Sequence changes in an antibody Fv against a BON domain-containing protein

A helical tyrosine, the first of an adjacent pair, was the landmark of this site on a BON domain-containing protein from a Planctomycetota bacterium. The starting antibody Fv surrounded it with light-chain residues, while the heavy chain lay along the rest of the helix. All structures here were computed, and each verdict came from a prediction, not from a measured affinity.

Target: MENPSHLRHELENRIRTHTGRRIRDLAIELRPERVVLRGHTSTYYLKQLAQHGVREILPHVSLENAIIVEGQASLAG

Starting Fv: VH: QVQLVQSGAEVKKPGASVKVSCKASGYTFTDALIHWVRQAPGQGLEWMGEILISSGSTNYNEKFNTRVTMTRDTSTSTVYMELSSLRSEDTAVYYCVLMYHDEDVPGMTYWGQGTTVTVSS VL: DIQLTQSPSFLSASVGDRVTITCSASTSDGEIEWYQQKPGKAPKLLIYTASKLQSGVPSRFSGSGSGTEFTLTISSLQPEDFATYYCHQLSSDSSTFGQGTKLEIK

This is the structural model for those sequences.
């Protein structure tokens, strides 16, 4: 069994690599049934890249992508 | 000049598979998404899925998840979409589309010319 | 399941008219884009991030809206604007096109 702290660091590094560190306040919550991503970003493209980063390490995990996109017309209300 | 060139038209029977290629040029073949979008005759656009070029990571539309496979070959700057267990309703034009984030290339800006796939019994 | 509903499905208008097409999304968690498609051609991006005009697109095209309701406006319709228009929503885990609006020039 991988150490949860080690897995969290691997996920963080992969996401930061794909997104060019452009997800602010990135946080990864490892739950028994799913992974939750939190943070703030400027585009849905970067939010998609973060999700790809998780899938490269955990290809079948249940994933909740709760990263907030901060833009003029794309902000979640 | 970004350019996406797709393989030629295909005629298939129901139950067969088709593999469409999309060769990219004119940009760095790295952290970009290639989407696949299809359009049946006289109908609208339908997103099939995406592949991240750098890693090969995929995300498929649930409608196609059991039948679609997307791959890439970075040495030839080519992505592939394979659709199996073909039905007549899979008759469509299939487009590859490049997306990556930078200030000069927003969204789904660069489209391939399309590949016509005809599925007939 | 993300749904995009365009209105109207068909629109007939004269050169010089102001034309408005609407797009209603089932979720606010997504970026809206607008595309123009002419017969036999691949779609062309007009508007991204709901309101930003793609390079090379005439200024008579504009986009607006937020949340779940969005519009594409052509301020003075030209003969070359005869086409089908699609809205598209890009979310974190999926992508969805509206059913399209066919614009016919009288």
């Amino acid at each position: 069994m991988e150490n949860p702290s080690h897995l969290r660091h691997e996920l963080e590094n992969r996401i930061r690599t794909h997104t060019g560190r452009r997800i602010r306040d990135l946080a990864i919550e490892l739950r028994p049934e799913r992974v939750v991503l939190r943070g703030h970003t400027s585009t849905y493209y970067l939010k998609q890249l973060a999700q790809h980063g998780v899938r490269e390490i955990l290809p079948h995990v249940s994933l909740e992508n709760a990263i907030i996109v901060e833009g003029q017309a794309s902000l979640a209300g | 000049q970004v350019q996406l060139v797709q393989s030629g038209a295909e005629v298939k029977k129901p139950g067969a598979s088709v593999k469409v290629s999309c060769k990219a040029s004119g940009y760095t073949f790295t952290d970009a998404l290639i989407h696949w979008v299809r359009q049946a005759p006289g109908q609208g656009l339908e997103w099939m899925g995406e592949i991240l070029i750098s890693s090969g990571s995929t995300n498929y539309n649930e409608k196609f998840n059991t039948r679609v496979t997307m791959t890439r070959d970075t040495s030839t700057s080519t992505v592939y979409m394979e659709l199996s267990s073909l039905r007549s309703e899979d008759t469509a034009v299939y487009y590859c589309v490049l997306m990556y984030h930078d200030e000069d290339v927003p969204g789904m800006t660069y489209w391939g010319q399309g590949t016509t796939v005809t599925v007939s019994s | 399941d993300i749904q995009l509903t365009q209105s109207p499905s068909f629109l007939s208008a004269s050169v010089g008219d102001r034309v408005t097409i609407t797009c209603s999304a089932s979720t606010s968690d997504g970026e809206i884009e607008w595309y123009q498609q002419k017969p036999g051609k691949a779609p062309k991006l007009l508007i991204y991030t709901a309101s930003k005009l793609q390079s090379g697109v005439p200024s008579r095209f504009s986009g607006s809206g937020s949340g779940t309701e969005f519009t594409l406006t052509i301020s003075s319709l030209q003969p070359e604007d005869f086409a089908t228009y699609y809205c598209h929503q890009l979310s974190s885990d999926s992508s969805t096109f509206g059913q399209g609006t066919k614009l016919e020039i009288k």

Numbering runs sequentially along each chain. Antibody residues carry a VH or VL prefix, and all others belong to the target. Each mutant was made from, and compared with, the best design up to that point, called the parent sequence.

At the outset, VL Asp29, VL Gly30, VL Glu31 and VL Leu90 enclosed that tyrosine, Tyr44, and VL Asp29 also formed a salt bridge with Lys47. VH Leu33, VH Met99 and VH His101 lay against Tyr45, while CDR-H2 covered Gln48, Leu49, His52 and Glu56.

Mutant 1. With VH E50S + VL E31L, the Fv likely ranked below the parent sequence as a binder. VH Glu50 in CDR-H2 had hydrogen-bonded to Gln48 and His52, and VL Glu31 in CDR-L1 had rested against Tyr44. The mutant could not be placed reliably, so its contacts were unknown. Serine may have been too short to reach the glutamate's partners, but the two changes could not be judged separately.

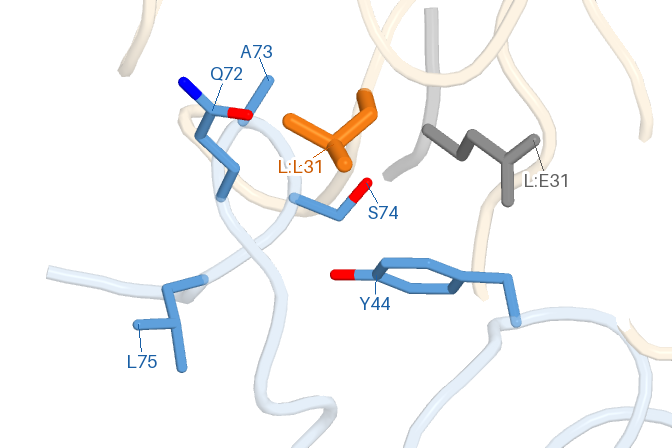
VL E31L near target Tyr44, Gln72 and Leu75, with the mutant laid onto the earlier pose, the old side chain gray, the new one orange and target residues blue. Throughout, dashed lines are the polar contacts of just the one model drawn; the description keeps to bonds found in a majority of the models.

Mutant 2. When it came to VH S57Y, predicted binding got worse. The small CDR-H2 serine had fitted against His52 and Glu56, with a hydrogen bond to His52. No dependable pose emerged for the tyrosine. Its hydroxyl sits at the far end of a ring, so it probably could not reproduce such a close polar contact.

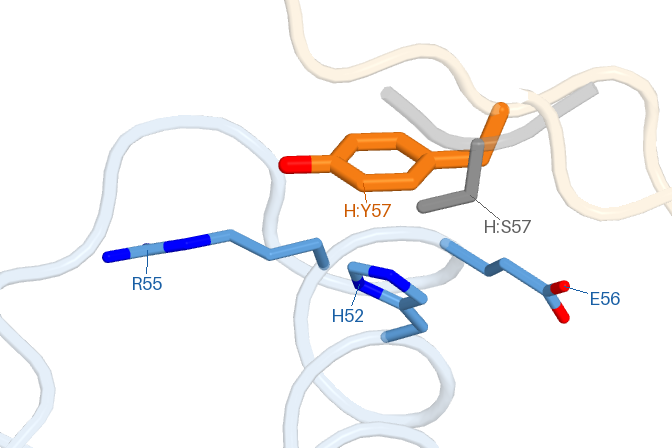
VH S57Y with target His52, Arg55 and Glu56.

Mutant 3. Of the parent sequence and the VH L33F + VH M99T mutant, the better predicted binder was the parent. VH Leu33 in CDR-H1 had spanned Tyr45, Gln48 and His52, and VH Met99 in CDR-H3 had touched Tyr45. The mutant's position on the target was uncertain. A rigid ring may have crowded the helix, or threonine may have supplied too little nonpolar surface.

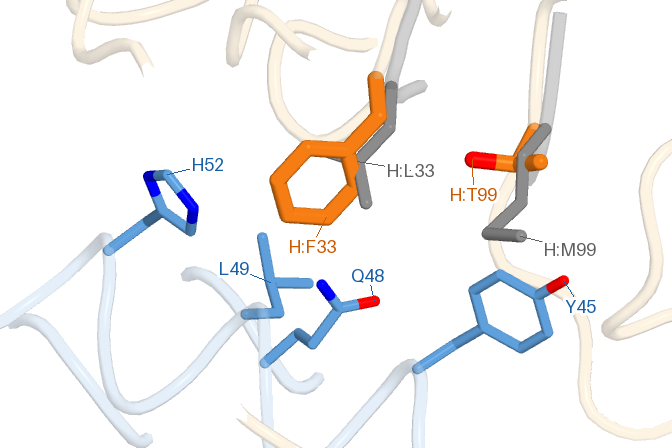
VH L33F + VH M99T with target Tyr45, Gln48, Leu49 and His52.

Mutant 4. Predicted affinity improved after VH V105G. Neither the valine nor the glycine at this CDR-H3 position touched the target consistently, so contacts did not explain the gain. Glycine allows backbone angles that valine disfavors, which may have helped the loop settle. This mutant became the parent sequence.

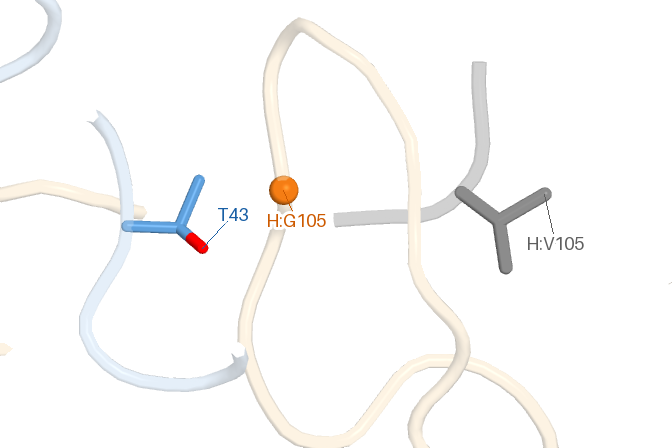
VH V105G near target Thr43, with the old binder laid onto the new pose.

Mutant 5. Following VH M99I + VH G107I, the modelled complex showed greatly improved binding. VH Ile99 only grazed Tyr45, as the methionine had in the parent, and VH position 107 had no lasting target contact before or after. The gains lay elsewhere in CDR-H3: VH His101 picked up packing and a backbone hydrogen bond with Thr43, and VH Glu103 came against Arg22. Branched isoleucines restrict the backbone and may have braced the loop in a useful shape. Neither could be credited alone, and both were carried forward.

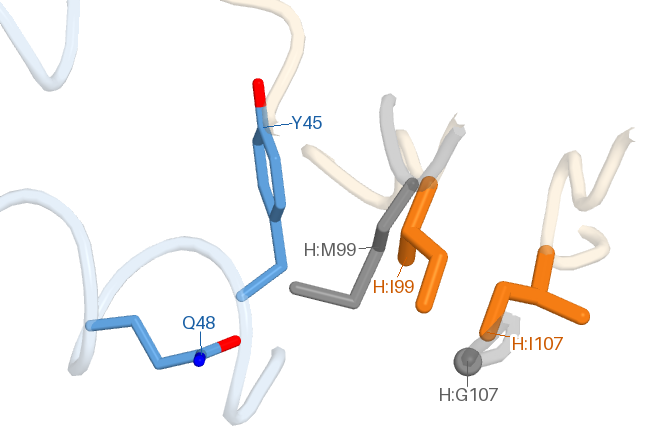
VH M99I + VH G107I with target Tyr45 and Gln48.

Mutant 6. In the model, VH H101F appeared to leave the Fv far worse at binding the target. The CDR-H3 histidine had sat against Thr43 and Tyr45, with a backbone hydrogen bond to Thr43. Phenylalanine lay against Arg22, Leu46 and Leu49 instead. Other loop residues found new contacts, but VH Asp31 lost its backbone hydrogen bond to Tyr45, and VH Leu33 and VH Tyr100 lost their packing on it. The more hydrophobic ring seemed to have been drawn toward the leucines, disturbing the fit around Tyr45.

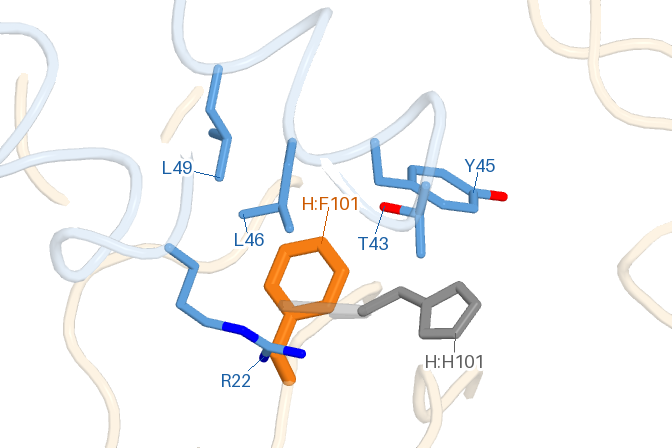
VH H101F with target Arg22, Thr43, Tyr45, Leu46 and Leu49, the old binder laid onto the new pose.

Mutant 7. With VH L52S + VL T49S, the Fv likely ranked far below the parent sequence as a binder. VH Leu52 in CDR-H2 had covered His18, Leu49 and His52, whereas serine reached only His52. In CDR-L2, the contact of VL Thr49 with Gln72 disappeared. Nearby contacts also shifted, with VH Ser55 keeping only a packing contact to Glu56 in place of its hydrogen bond. Uncovering hydrophobic Leu49 was a plausible cost, although the VL change may have contributed.

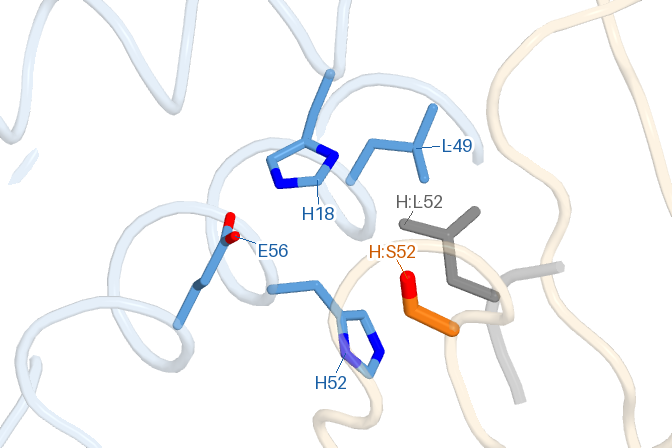
VH L52S with target His18, Leu49, His52 and Glu56.

Mutant 8. For VH S57D + VL G30F, predicted binding got much worse. VH Ser57 had hydrogen-bonded to His52 and touched Glu56, and VL Gly30 in CDR-L1 had made a backbone hydrogen bond to Tyr44. The mutant had no trustworthy pose. Aspartate would have brought a negative charge close to Glu56, and phenylalanine would have added bulk where the loop approached Tyr44. Either could have been responsible.

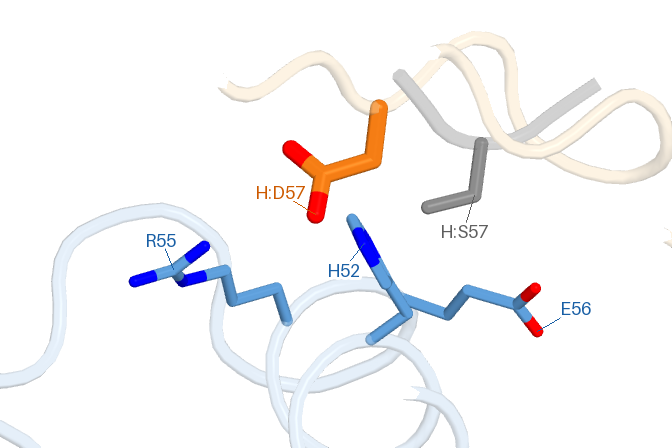
VH S57D with target His52, Arg55 and Glu56.

Mutant 9. Between the parent sequence and the VH E103D + VL L90Y mutant, the prediction favored the mutant. The shorter CDR-H3 aspartate gave up the glutamate's salt bridge with Arg22 and only brushed Arg22, Ser42 and Thr43, but neighboring VH Asp102 gained a backbone hydrogen bond to Arg22. In CDR-L3, VL Tyr90 lay against both Tyr44 and Gln48, where leucine had reached only Gln48 in the parent. The gain could have come from the rearranged loop, the broader aromatic surface or both. The pair entered the parent sequence.

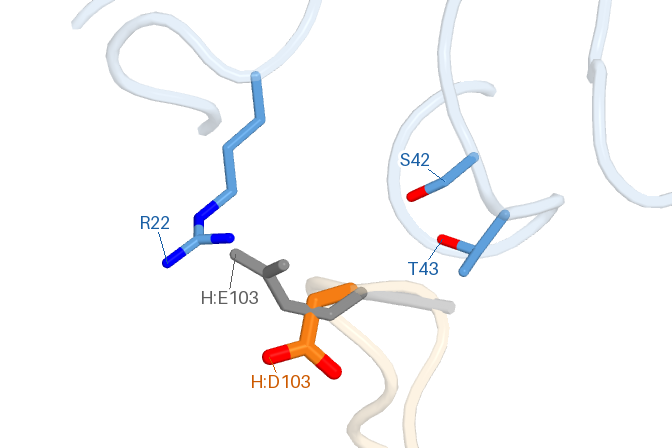
VH E103D with target Arg22, Ser42 and Thr43.

Mutant 10. Predicted affinity fell sharply after VH L33Q + VH E50L. VH Leu33 had been seated on Tyr45, Gln48 and Leu49, and VH Glu50 had hydrogen-bonded to Gln48 and His52. No reliable pose was found. The pair put a polar amide on a largely nonpolar patch and removed a hydrogen-bonding side chain from a polar one, so both changes were plausible mismatches.

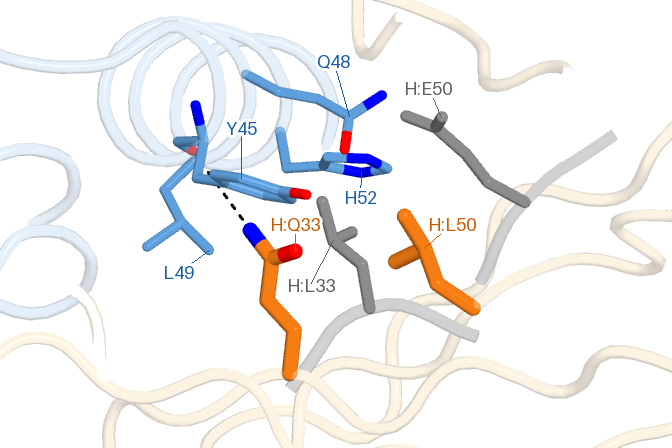
VH L33Q + VH E50L with target Tyr45, Gln48, Leu49 and His52.

Mutant 11. Following VH H101F, now made in the updated parent sequence, the modelled complex showed severely impaired binding. Phenylalanine touched Arg22, Tyr45 and Leu46 but lacked the histidine's contacts with Thr43. VH Asp31, VH Tyr100 and VH Asp102 lost interactions with Tyr45. New packing by VH Ile99 on Tyr45 and VH Ile107 on Thr43 evidently did not compensate.

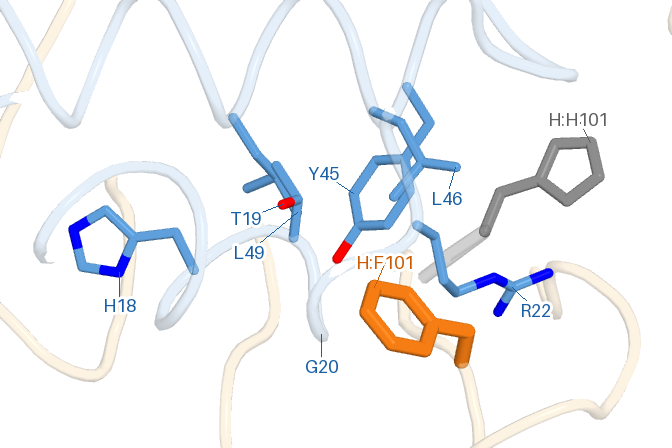
VH H101F with target residues including Arg22, Tyr45, Leu46 and Leu49, the old binder laid onto the new pose.

Mutant 12. In the model, VH H101F + VL Y90L appeared to leave the Fv a far poorer binder. Phenylalanine lay on Tyr45 and Leu46, again without the hydrogen bond to Thr43, and VH Leu33 came away from Tyr45 and Gln48. VL Leu90 kept the tyrosine's contacts with Tyr44 and Gln48 and added Tyr45. Since VH H101F alone had caused a large predicted loss, it was the likelier cause here.

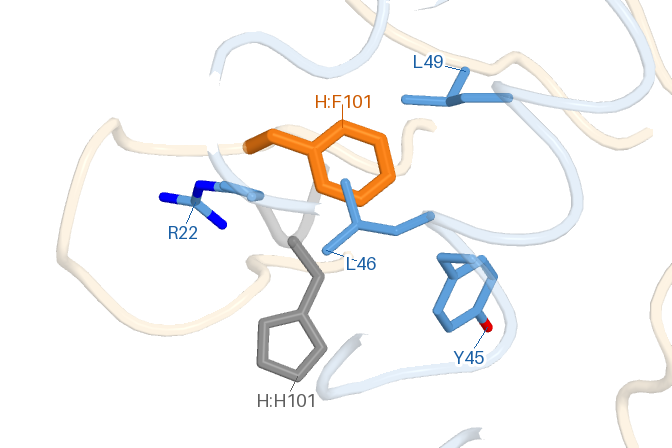
VH H101F with target Arg22, Tyr45, Leu46 and Leu49, the old binder laid onto the new pose.

Mutant 13. With VH H101F + VL S92A, the Fv likely ranked far behind the parent sequence as a binder. Phenylalanine left Thr43 and spread over Thr19, Gly20, Arg22, Tyr45 and Leu46, while VH Asp102 lost its backbone hydrogen bond to Arg22. VL Ser92 in CDR-L3 had touched Lys47 and Asn65 and hydrogen-bonded to Gln51, but alanine retained only Lys47. The ring's wider reach apparently did not replace the histidine's particular fit.

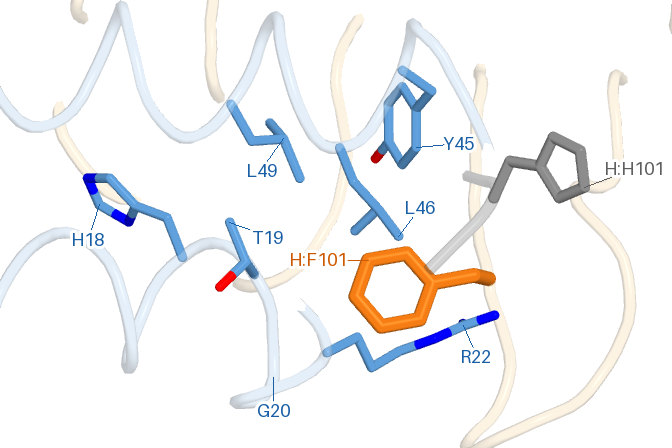
VH H101F with target residues including Thr19, Gly20, Arg22, Tyr45 and Leu46, the old binder laid onto the new pose.

Mutant 14. As for VL E31G, predicted binding got worse. The CDR-L1 glutamate had lain against Tyr44, which glycine scarcely touched. Glutamate's methylene groups can pack on an aromatic ring, and losing that surface, or loosening the loop, may have explained the decline. Leucine had been tried here only alongside another change, so whether the charge mattered remained open.

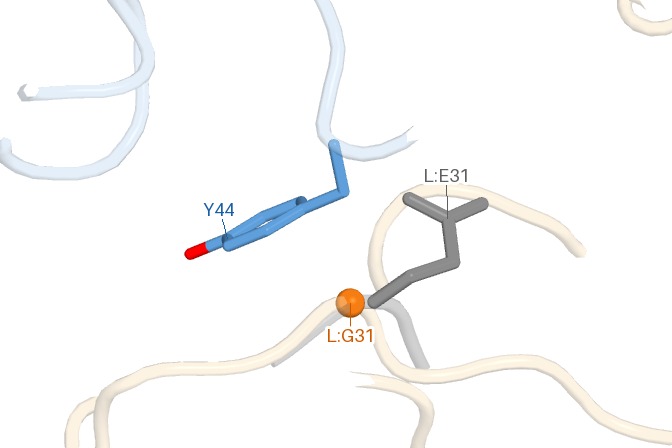
VL E31G with target Tyr44.

Mutant 15. Of the parent sequence and the VL Y90L + VL S92A mutant, neither was predicted to be clearly the better binder. VL Leu90 kept Gln48 but lost Tyr44, and VL Ala92 kept Lys47 but lost Asn65 and the hydrogen bonding to Gln51. These CDR-L3 contacts therefore seemed dispensable, at least when changed together, which also cautioned against crediting VL Tyr90 for the gain in mutant 9. The parent was retained.

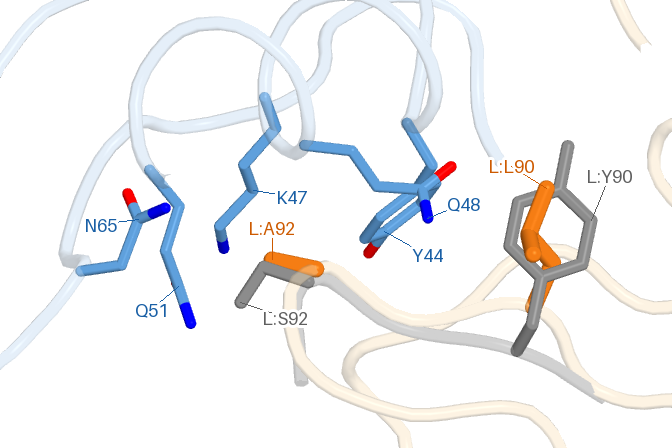
VL Y90L + VL S92A with target Tyr44, Lys47, Gln48, Gln51 and Asn65.

The best design overall was mutant 9, carrying VH M99I + VH E103D + VH V105G + VH G107I + VL L90Y. It was predicted to bind far better than the starting Fv, and its interface was modelled with confidence.

Final Fv: VH: QVQLVQSGAEVKKPGASVKVSCKASGYTFTDALIHWVRQAPGQGLEWMGEILISSGSTNYNEKFNTRVTMTRDTSTSTVYMELSSLRSEDTAVYYCVLIYHDDDGPIMTYWGQGTTVTVSS VL: DIQLTQSPSFLSASVGDRVTITCSASTSDGEIEWYQQKPGKAPKLLIYTASKLQSGVPSRFSGSGSGTEFTLTISSLQPEDFATYYCHQYSSDSSTFGQGTKLEIK

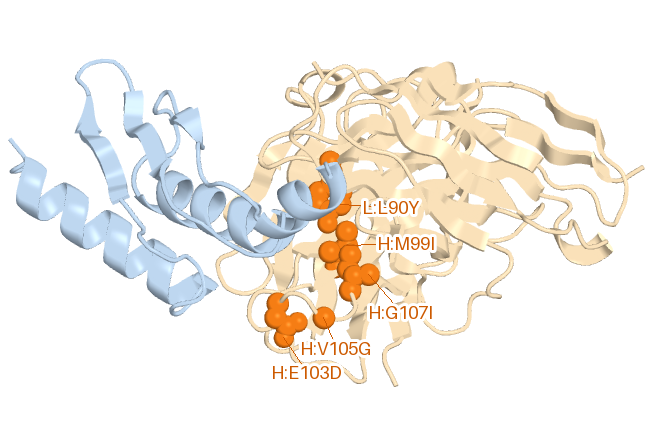
The whole final complex, with the target pale blue, the binder pale orange and side chains that differ from the start as orange spheres.

The predictions favored a binder that enclosed Tyr44 and Tyr45 and matched the alternating polar and nonpolar surface of their helix. The clearest preferences, each tested by a single change, were for histidine over phenylalanine at VH 101 beside Thr43 and Tyr45, serine over tyrosine at VH 57 beside His52, and glutamate over glycine at VL 31 against Tyr44. Paired changes gave less certain support for leucines at VH 33 and VH 52 around Leu49, a hydrogen-bonding glutamate at VH 50 for Gln48 and His52, and glycine at VL 30. VL Asp29 and VH Asp102 formed salt bridges with Lys47 and Arg22 in the final model but were never varied.

Every predicted improvement included a change in CDR-H3, mostly at positions with little target contact. Glycine at VH 105 and the isoleucine pair at VH 99 and VH 107 were favored, perhaps for the loop shape they supported, while VL 90 and VL 92 appeared more tolerant. The predictions argued against aromatic replacements at VH 57 and VH 101, against stripping the side chain from VL 31 and, more tentatively, against polar substitutes for the two leucines or an acid next to Glu56.